Designing a minibinder against glycine cleavage system protein H

Our target was protein H of the glycine cleavage system from Oceanobacillus halophilus.

Target sequence: MKLDWRGCMVRDNWKVTGDGLWIAKTMKGCRIGFTPKVVAKMGNIRFMELLTIGEIEEGEPLLIVETLKAVHEISVPISGEIVSINKKVFESPELLTDQAWIIQMTNVKDMEYQKLPDYKQVEWQIG

The starting binder was a helical miniprotein of 65 residues: SRVYERFAEFLEREARSDPEAARKAAEMRRVLEEAKRDPGAAERFMRENREEYRRFYLAFLDSLQ

Predicted starting complex, target first:
């Protein structure tokens, strides 16, 4: 994990979605989490609940996130197969940060990944 | 809704050794039947009953690893 001079994670090759998800490519596929701006905007998360597992297409419902103010439905940003869940985030969603991955996918469609904006170019334009 | 079918299956497997899982499995199956006519019923049910289901839901997530 690369850190900058402030101790923040360096995200040179990550992608971002319009819904405020970051996507980090891995050897087997990708990891997905929430950007700092979305984490700050949602505030206190009361629970998170998975809506799908296994094979999924871009745009299908992925998660329900309940905050003190609203219930958010999060769509999956890329087609592929969900293979790992970060249980710690689901156990203690109030402790969620942008540093935590939420799900890991494999067999992701590379063309869909390549079409996504680069994280560092759009981070400050979200929200 | 597809995840809750898998959750019900998990609870049914756990029911072999856990009577609480058996009761929860039966309850979830009734909710899934309702969900055929009322989209979102399973999500609302879990939101309203999350404390009672918490242990099983986290175990279910572990089973997906």
């Amino acid at each position: 994990m690369k850190l900058d001079w402030r101790g923040c994670m360096v995200r040179d090759n990550w992608k971002v979605t319009g819904d405020g998800l970051w996507i980090a490519k891995t050897m087997k596929g990708c990891r997905i989490g929430f950007t700092p701006k979305v984490v700050a905007k949602m505030g206190n998360i009361r629970f998170m609940e998975l809506l799908t597992i296994g094979e999924i297409e871009e745009g299908e419902p992925l998660l329900i996130v309940e905050t003190l103010k609203a219930v958010h439905e999060i769509s999956v940003p890329i087609s592929g197969e969900i293979v790992s869940i970060n249980k710690k985030v689901f156990e203690s969603p109030e402790l969620l940060t942008d540093q935590a991955w939420i799900i890991q996918m494999t067999n992701v469609k590379d063309m869909e990944y390549q079409k996504l904006p680069d994280y560092k170019q759009v981070e400050w334009q979200i929200g | 809704s597809r995840v809750y079918e898998r959750f019900a299956e998990f609870l049914e497997r756990e029911a072999r050794s856990d009577p609480e899982a058996a009761r929860k499995a039966a309850e979830m199956r009734r909710v899934l039947e309702e969900a055929k006519r009322d989209p979102g019923a399973a999500e609302r049910f879990m939101r309203e009953n999350r404390e009672e289901y918490r242990r099983f839901y986290l175990a279910f997530l572990d089973s997906l690893q």

The site on the target took in a strand running from Arg46 to Leu50, the loop from Leu51 to Ile53, further strand residues including Ile64, Glu66 and Ile85, and the helical residues Lys87, Phe90 and Glu91. The binder met it with its first and third helices. Every structure here was a computed model, and every binding outcome a prediction drawn from those models, with nothing measured. Each candidate carried binder mutations chosen by a script and was compared with the working design, the best one up to that point.

1. We began with p.Met46Ile/p.Arg54Gln, both in the third helix. Met46 had only grazed the target's Glu49, while Arg54 hydrogen-bonded to the backbone of the target's Glu91. Predicted affinity was lower, and the candidate was dropped. Ile46 rested against Glu49, but Gln54 held no lasting contact. The lost hydrogen bond was a plausible cause, although the two mutations were confounded.

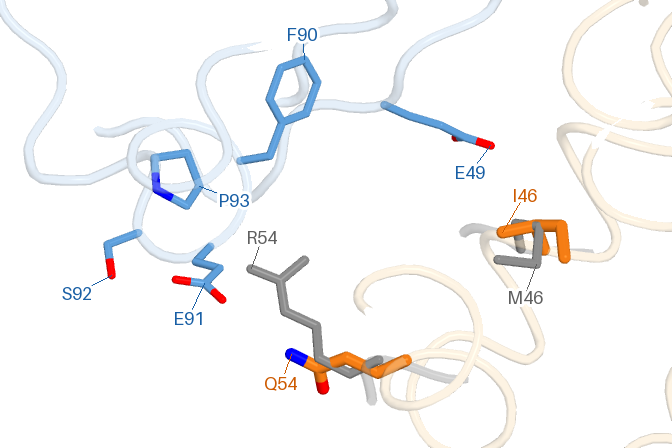
The p.Met46Ile/p.Arg54Gln mutations near target Glu49 and Glu91, with old side chains in gray, new ones in orange and target residues in blue. Throughout, dashed lines are the polar contacts of just the one model drawn; a bond that most other predictions lack is treated as absent in the text.

2. Next came p.Asn49Lys, at a third-helix position with no stable contact with the target. Predicted affinity stayed about the same, so the working design stood. The lysine found no partner either, which probably explained the indifference, though the binder's Leu64 did pick up the target's Ile85.

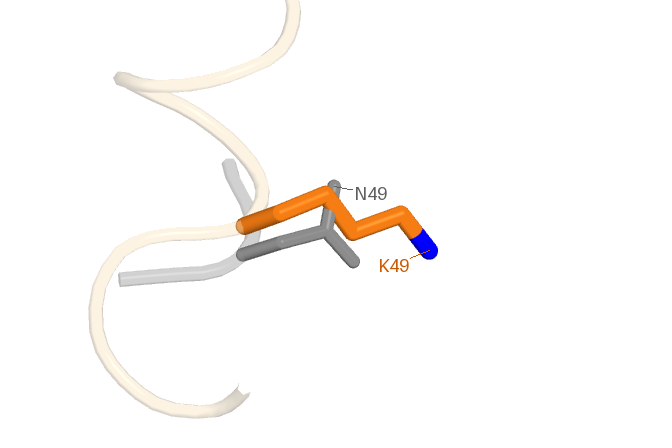
The p.Asn49Lys mutation, with no target residue near enough to be drawn.

3. The pair p.Val3Met/p.Gln65Phe altered both ends of the binder. Val3 had lain against the target's Leu51 and Thr52, and Gln65 against its Ile85, with a hydrogen bond to that residue's backbone. The pair left predicted affinity essentially unchanged and was not kept. Met3 spread across target residues Leu50 to Ile53, and Phe65 covered Leu50, Ile53 and Val83 to Ile85. The wider packing may merely have offset the loss of the hydrogen bond and of the touch between binder Glu43 and target Leu51.

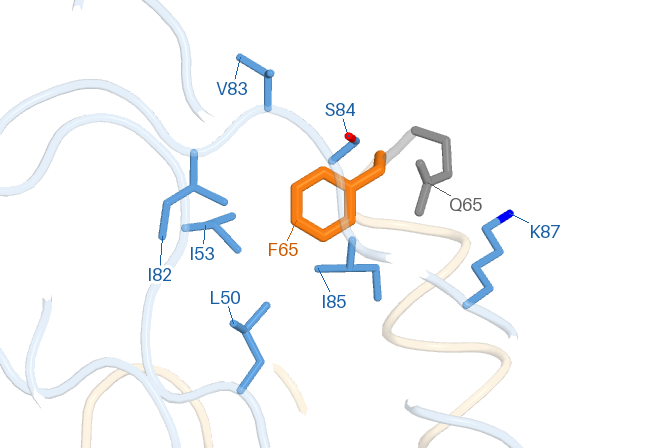
The p.Gln65Phe mutation among target Leu50, Ile53, Val83, Ser84 and Ile85.

4. With p.Arg54Ser, a single mutation replaced the arginine that bonded to the backbone of target Glu91. The result was lower predicted affinity, and Arg54 stayed. Serine, like glutamine before it, made no sustained contact. Arginine's long reach and hydrogen-bond donors apparently suited this backbone site in a way that neither shorter side chain could match.

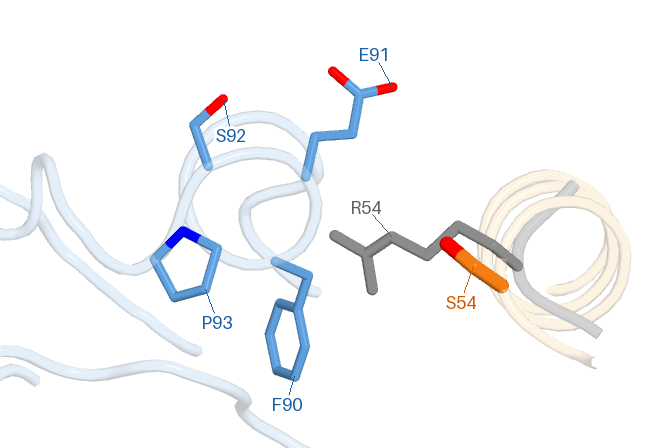
The p.Arg54Ser mutation beside target Phe90, Glu91, Ser92 and Pro93.

5. Another candidate carried p.Tyr57Ile/p.Gln65Met. Tyr57, in the third helix, had leaned on the target's Glu49 and hydrogen-bonded to the backbone of its Leu50; Gln65 had held target Ile85. Predicted affinity was far lower, and we set the candidate aside. Its placement was too uncertain to read contacts from. Position 65 had already tolerated a nonpolar residue, so suspicion fell on losing the tyrosine's ring and hydroxyl, though that was never tested alone.

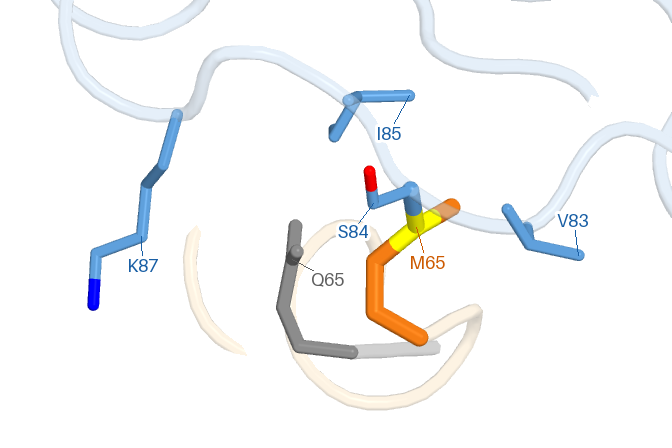
The p.Gln65Met mutation near target Val83, Ser84, Ile85 and Lys87.

6. In the first helix, p.Arg6Glu reversed the charge of a residue lying against the target's Ile53. Predicted affinity hardly moved, and the working design remained. Glu6 touched the same isoleucine, suggesting that the contact relied on the side chain's carbon stem more than its charged tip.

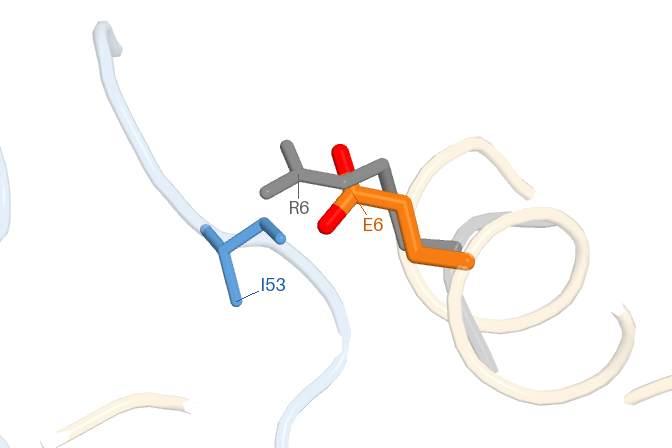
The p.Arg6Glu mutation next to target Ile53.

7. The mutation p.Arg6Lys replaced that same arginine on target Ile53 while keeping the positive charge. Here too, predicted affinity was about level, and Arg6 was retained. Lysine preserved the contact. With three long side chains behaving alike, charge seemed to matter little at this position.

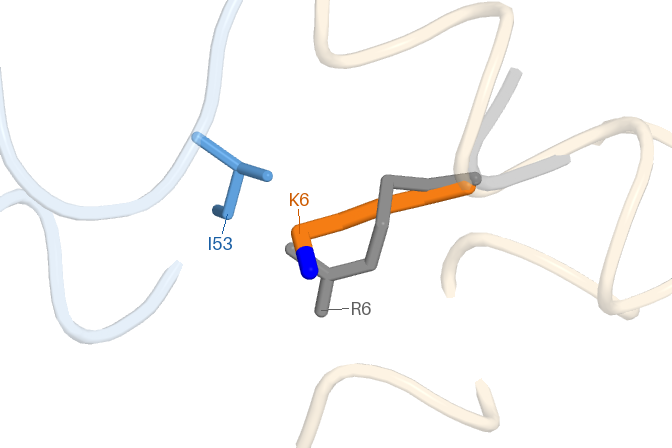
The p.Arg6Lys mutation next to target Ile53.

8. We returned to the third helix with p.Arg50Lys/p.Leu58Phe. Arg50 had packed against the target's Phe47 and formed a salt bridge with its Glu66, while sitting near its like-charged Arg46. Leu58 had touched target Glu91. This candidate had lower predicted affinity and went no further. Lys50 kept Phe47 and bonded to the backbone of Arg46, but the salt bridge was gone. Phe58 reached Lys87, Phe90 and Glu91. Either the missing bridge or the bulkier ring could have been responsible.

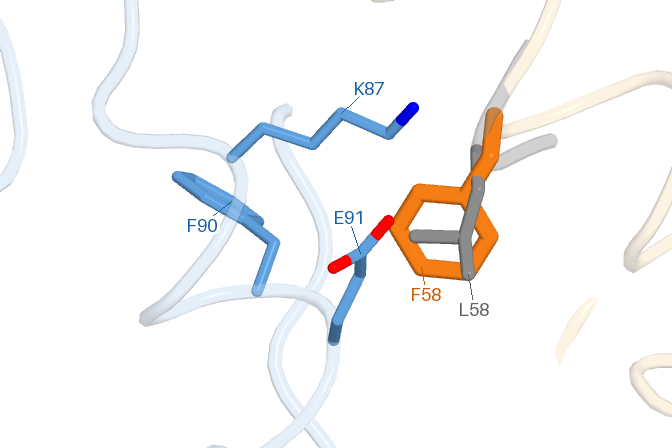
The p.Leu58Phe mutation facing target Lys87, Phe90 and Glu91.

9. Then came p.Ser1Ala/p.Leu61Phe. Ser1, at the amino terminus, had just brushed the target's Leu51, and Leu61, in the third helix, had sat against its Phe90. Predicted affinity came out lower, so neither mutation was adopted. The model gave no reliable binding arrangement. Crowding by the new ring was one possibility, but the serine's share could not be separated out.

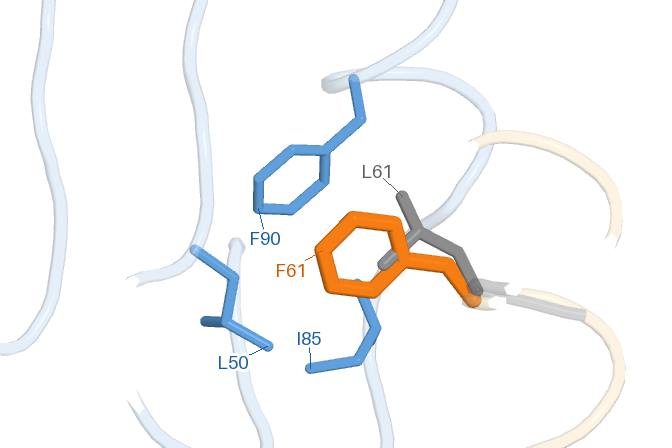
The p.Leu61Phe mutation, laid onto the earlier design's pose, with target Leu50, Ile85 and Phe90.

10. The pair p.Met46Ser/p.Arg47Tyr changed neighbors in the third helix. Met46 had made only glancing contact with the target's Glu49, and Arg47 had lain against its Phe47 and Glu66. Predicted affinity was higher, and this became the working design. Ser46 hydrogen-bonded to Glu49, while Tyr47 kept both of the arginine's partners and added a hydrogen bond to Glu66. Elsewhere, binder Leu64 gained target Ile85 and binder Glu43 left target Leu51. An aromatic ring beside Phe47 may have helped, as may either new bond.

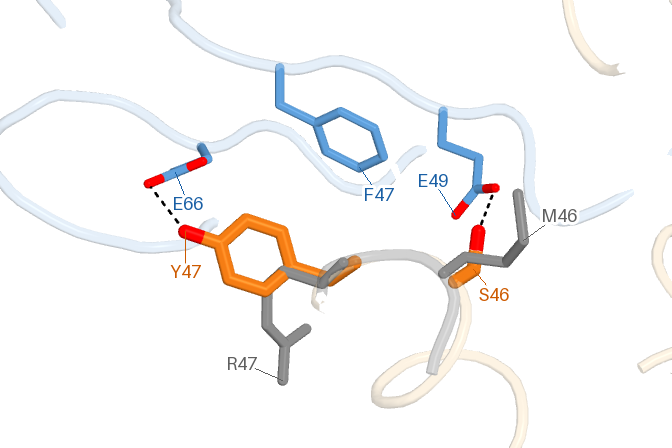
The p.Met46Ser/p.Arg47Tyr mutations opposite target Phe47, Glu49 and Glu66.

11. On that background, p.Leu58Tyr replaced a leucine that now touched the target's Lys87 and Glu91. Far lower predicted affinity followed, and the leucine stayed. Tyr58 retained only Glu91. The binder also lost Arg54's bond to the Glu91 backbone and Leu64's contact with target Ile85. A ring here probably disturbed the seating of the helix, a reading that also fitted the earlier phenylalanine.

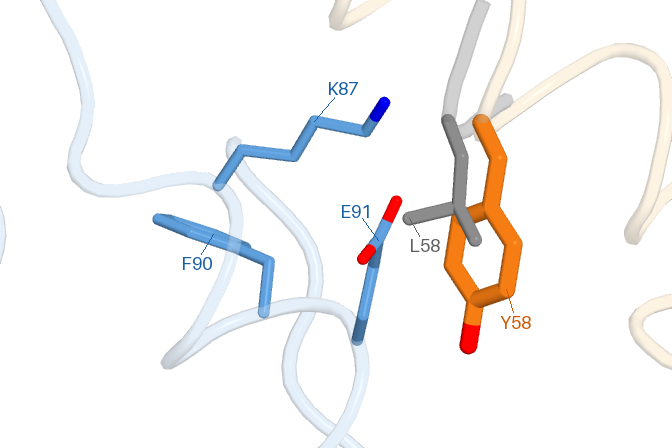
The p.Leu58Tyr mutation facing target Lys87, Phe90 and Glu91.

12. The next candidate was p.Tyr4Arg/p.Arg55Glu. Tyr4, in the first helix, had both packed against and hydrogen-bonded to the target's Glu49; Arg55, in the third, had no regular partner. The pair gave higher predicted affinity, and both mutations were carried forward. Arg4 formed a salt bridge with Glu49, while Glu55 stayed free of the target. Binder Val3 gained a backbone-to-backbone bond with target Leu51, and binder Glu43 settled on target Ile64, near the like-charged Glu66, to which Tyr47 lost its hydrogen bond. The salt bridge was the likeliest benefit, though it was not isolated.

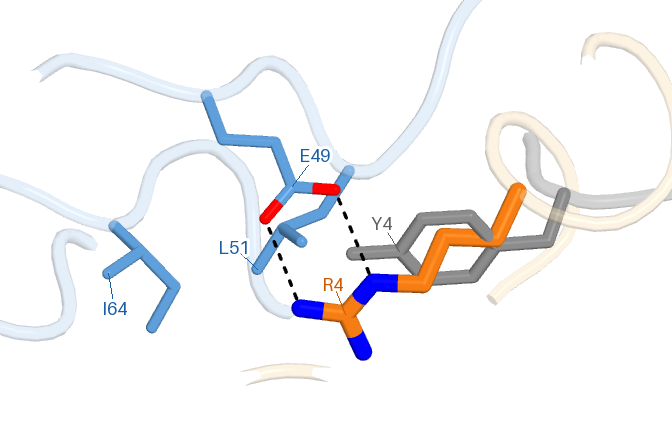
The p.Tyr4Arg mutation near target Glu49, Leu51 and Ile64.

13. With p.Ser46Met, the original methionine replaced a serine that had been touching the target's Phe47 and hydrogen-bonding to its Glu49. Predicted affinity was higher with methionine, making this the working design. Met46 packed against both residues. Binder Tyr57 also reached target Phe47 and binder Leu61 reached target Leu50, although Val3's backbone bond disappeared. In this setting, nonpolar packing seemed worth more than the serine's hydrogen bond, hinting that the earlier paired gain had come from Tyr47.

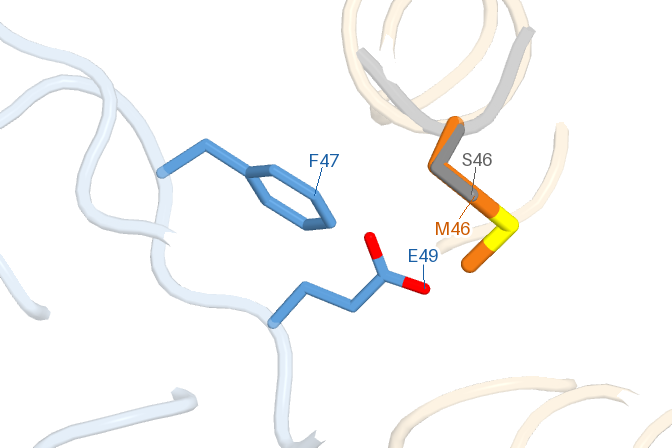
The p.Ser46Met mutation against target Phe47 and Glu49.

14. Those positions changed again in p.Met46Tyr/p.Tyr47Arg. Met46 had covered the target's Phe47 and Glu49, and Tyr47 its Arg46, Phe47 and Glu66. Predicted affinity was much lower, and the working design was kept. Tyr46 held the methionine's partners, but Arg47 touched only Glu66. Binder Tyr57 slipped off target Glu49, and binder Leu61 off target Leu50. Losing the ring at 47, adding bulk at 46, or both may have loosened the helix.

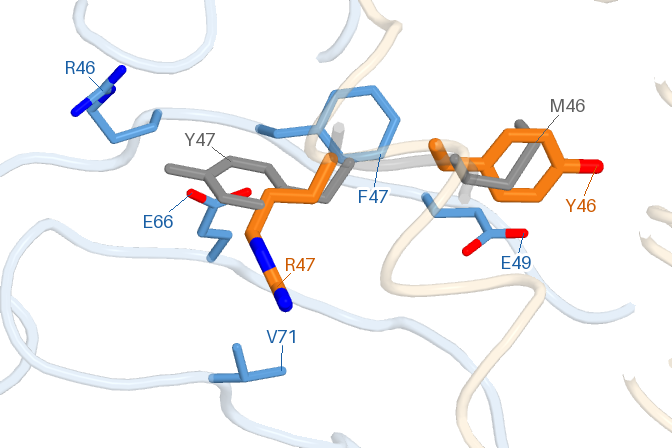
The p.Met46Tyr/p.Tyr47Arg mutations near target Arg46, Phe47, Glu49 and Glu66.

15. We then saw p.Leu61Phe by itself. Leu61 by now nestled among the target's Leu50, Ile85 and Phe90. This single mutation made predicted affinity far lower and was discarded. The binder took a different pose, with Phe61 leaving Phe90 for a patch of Leu50, Ile53 and Val83 to Ile85. The original hollow presumably fitted leucine but could not take the ring.

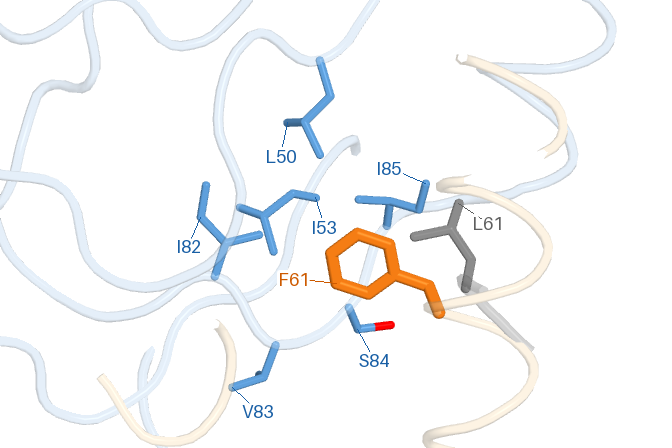
The p.Leu61Phe mutation, with the old binder laid onto the new pose, among target Leu50, Ile53, Val83, Ser84 and Ile85.

16. The pair p.Leu61Lys/p.Asp62Ser replaced the leucine on target Leu50, Ile85 and Phe90, along with an aspartate that packed and formed a salt bridge with target Lys87. Predicted affinity was again far lower, and the working design held. No trustworthy pose emerged. Putting a charge into a nonpolar hollow and removing a salt bridge could each have been costly.

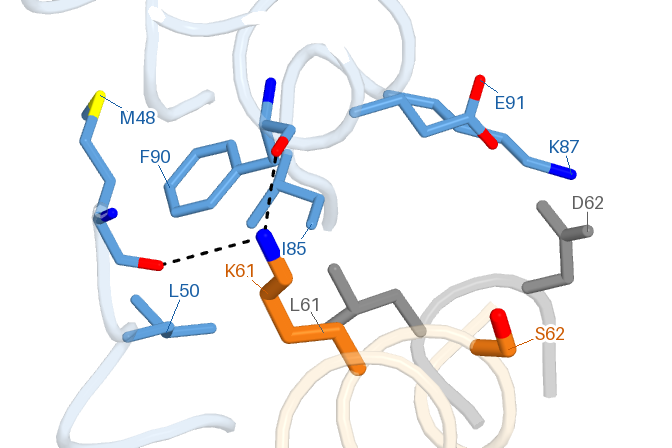
The p.Leu61Lys/p.Asp62Ser mutations near target Leu50, Ile85, Lys87 and Phe90.

The best design overall was candidate 13, which differed from the start by p.Tyr4Arg/p.Arg47Tyr/p.Arg55Glu. Its predicted affinity was far higher than the starting binder's, and its interface was modeled with confidence.

Final sequence: SRVRERFAEFLEREARSDPEAARKAAEMRRVLEEAKRDPGAAERFMYENREEYREFYLAFLDSLQ

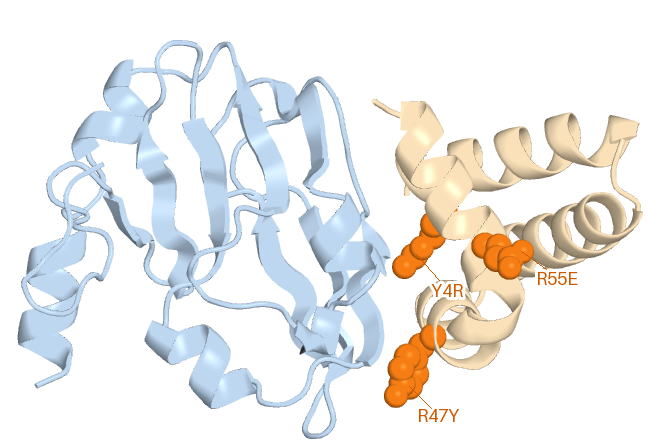
The whole final complex, with the target in pale blue, the binder in pale orange and the side chains that differ from the start as orange spheres.

So what did this target want from a binder? The predictions favored a third helix that covered the target's Phe47 and Glu49 with methionine at 46, tyrosine at 47 and a tyrosine at 57 that also bonded to the Leu50 backbone. Further along, they favored leucine at 58, against target Lys87 and Glu91, and leucine at 61, among target Leu50, Ile85 and Phe90.

Around that packing, the preferred design placed charged side chains: Arg4 paired with target Glu49, Asp62 paired with target Lys87, and Arg54 reaching the backbone of target Glu91. The evidence was most direct for Met46, Arg54, Leu58 and Leu61, each tested by a single mutation; the others rested on paired changes. Binder positions 6 and 49 appeared tolerant, and larger nonpolar residues at 3 and 65 together brought no net gain. The predictions argued for avoiding shorter side chains at 54, aromatic rings at 58 or 61 and, less certainly, a charge at 61 or the loss of either tyrosine.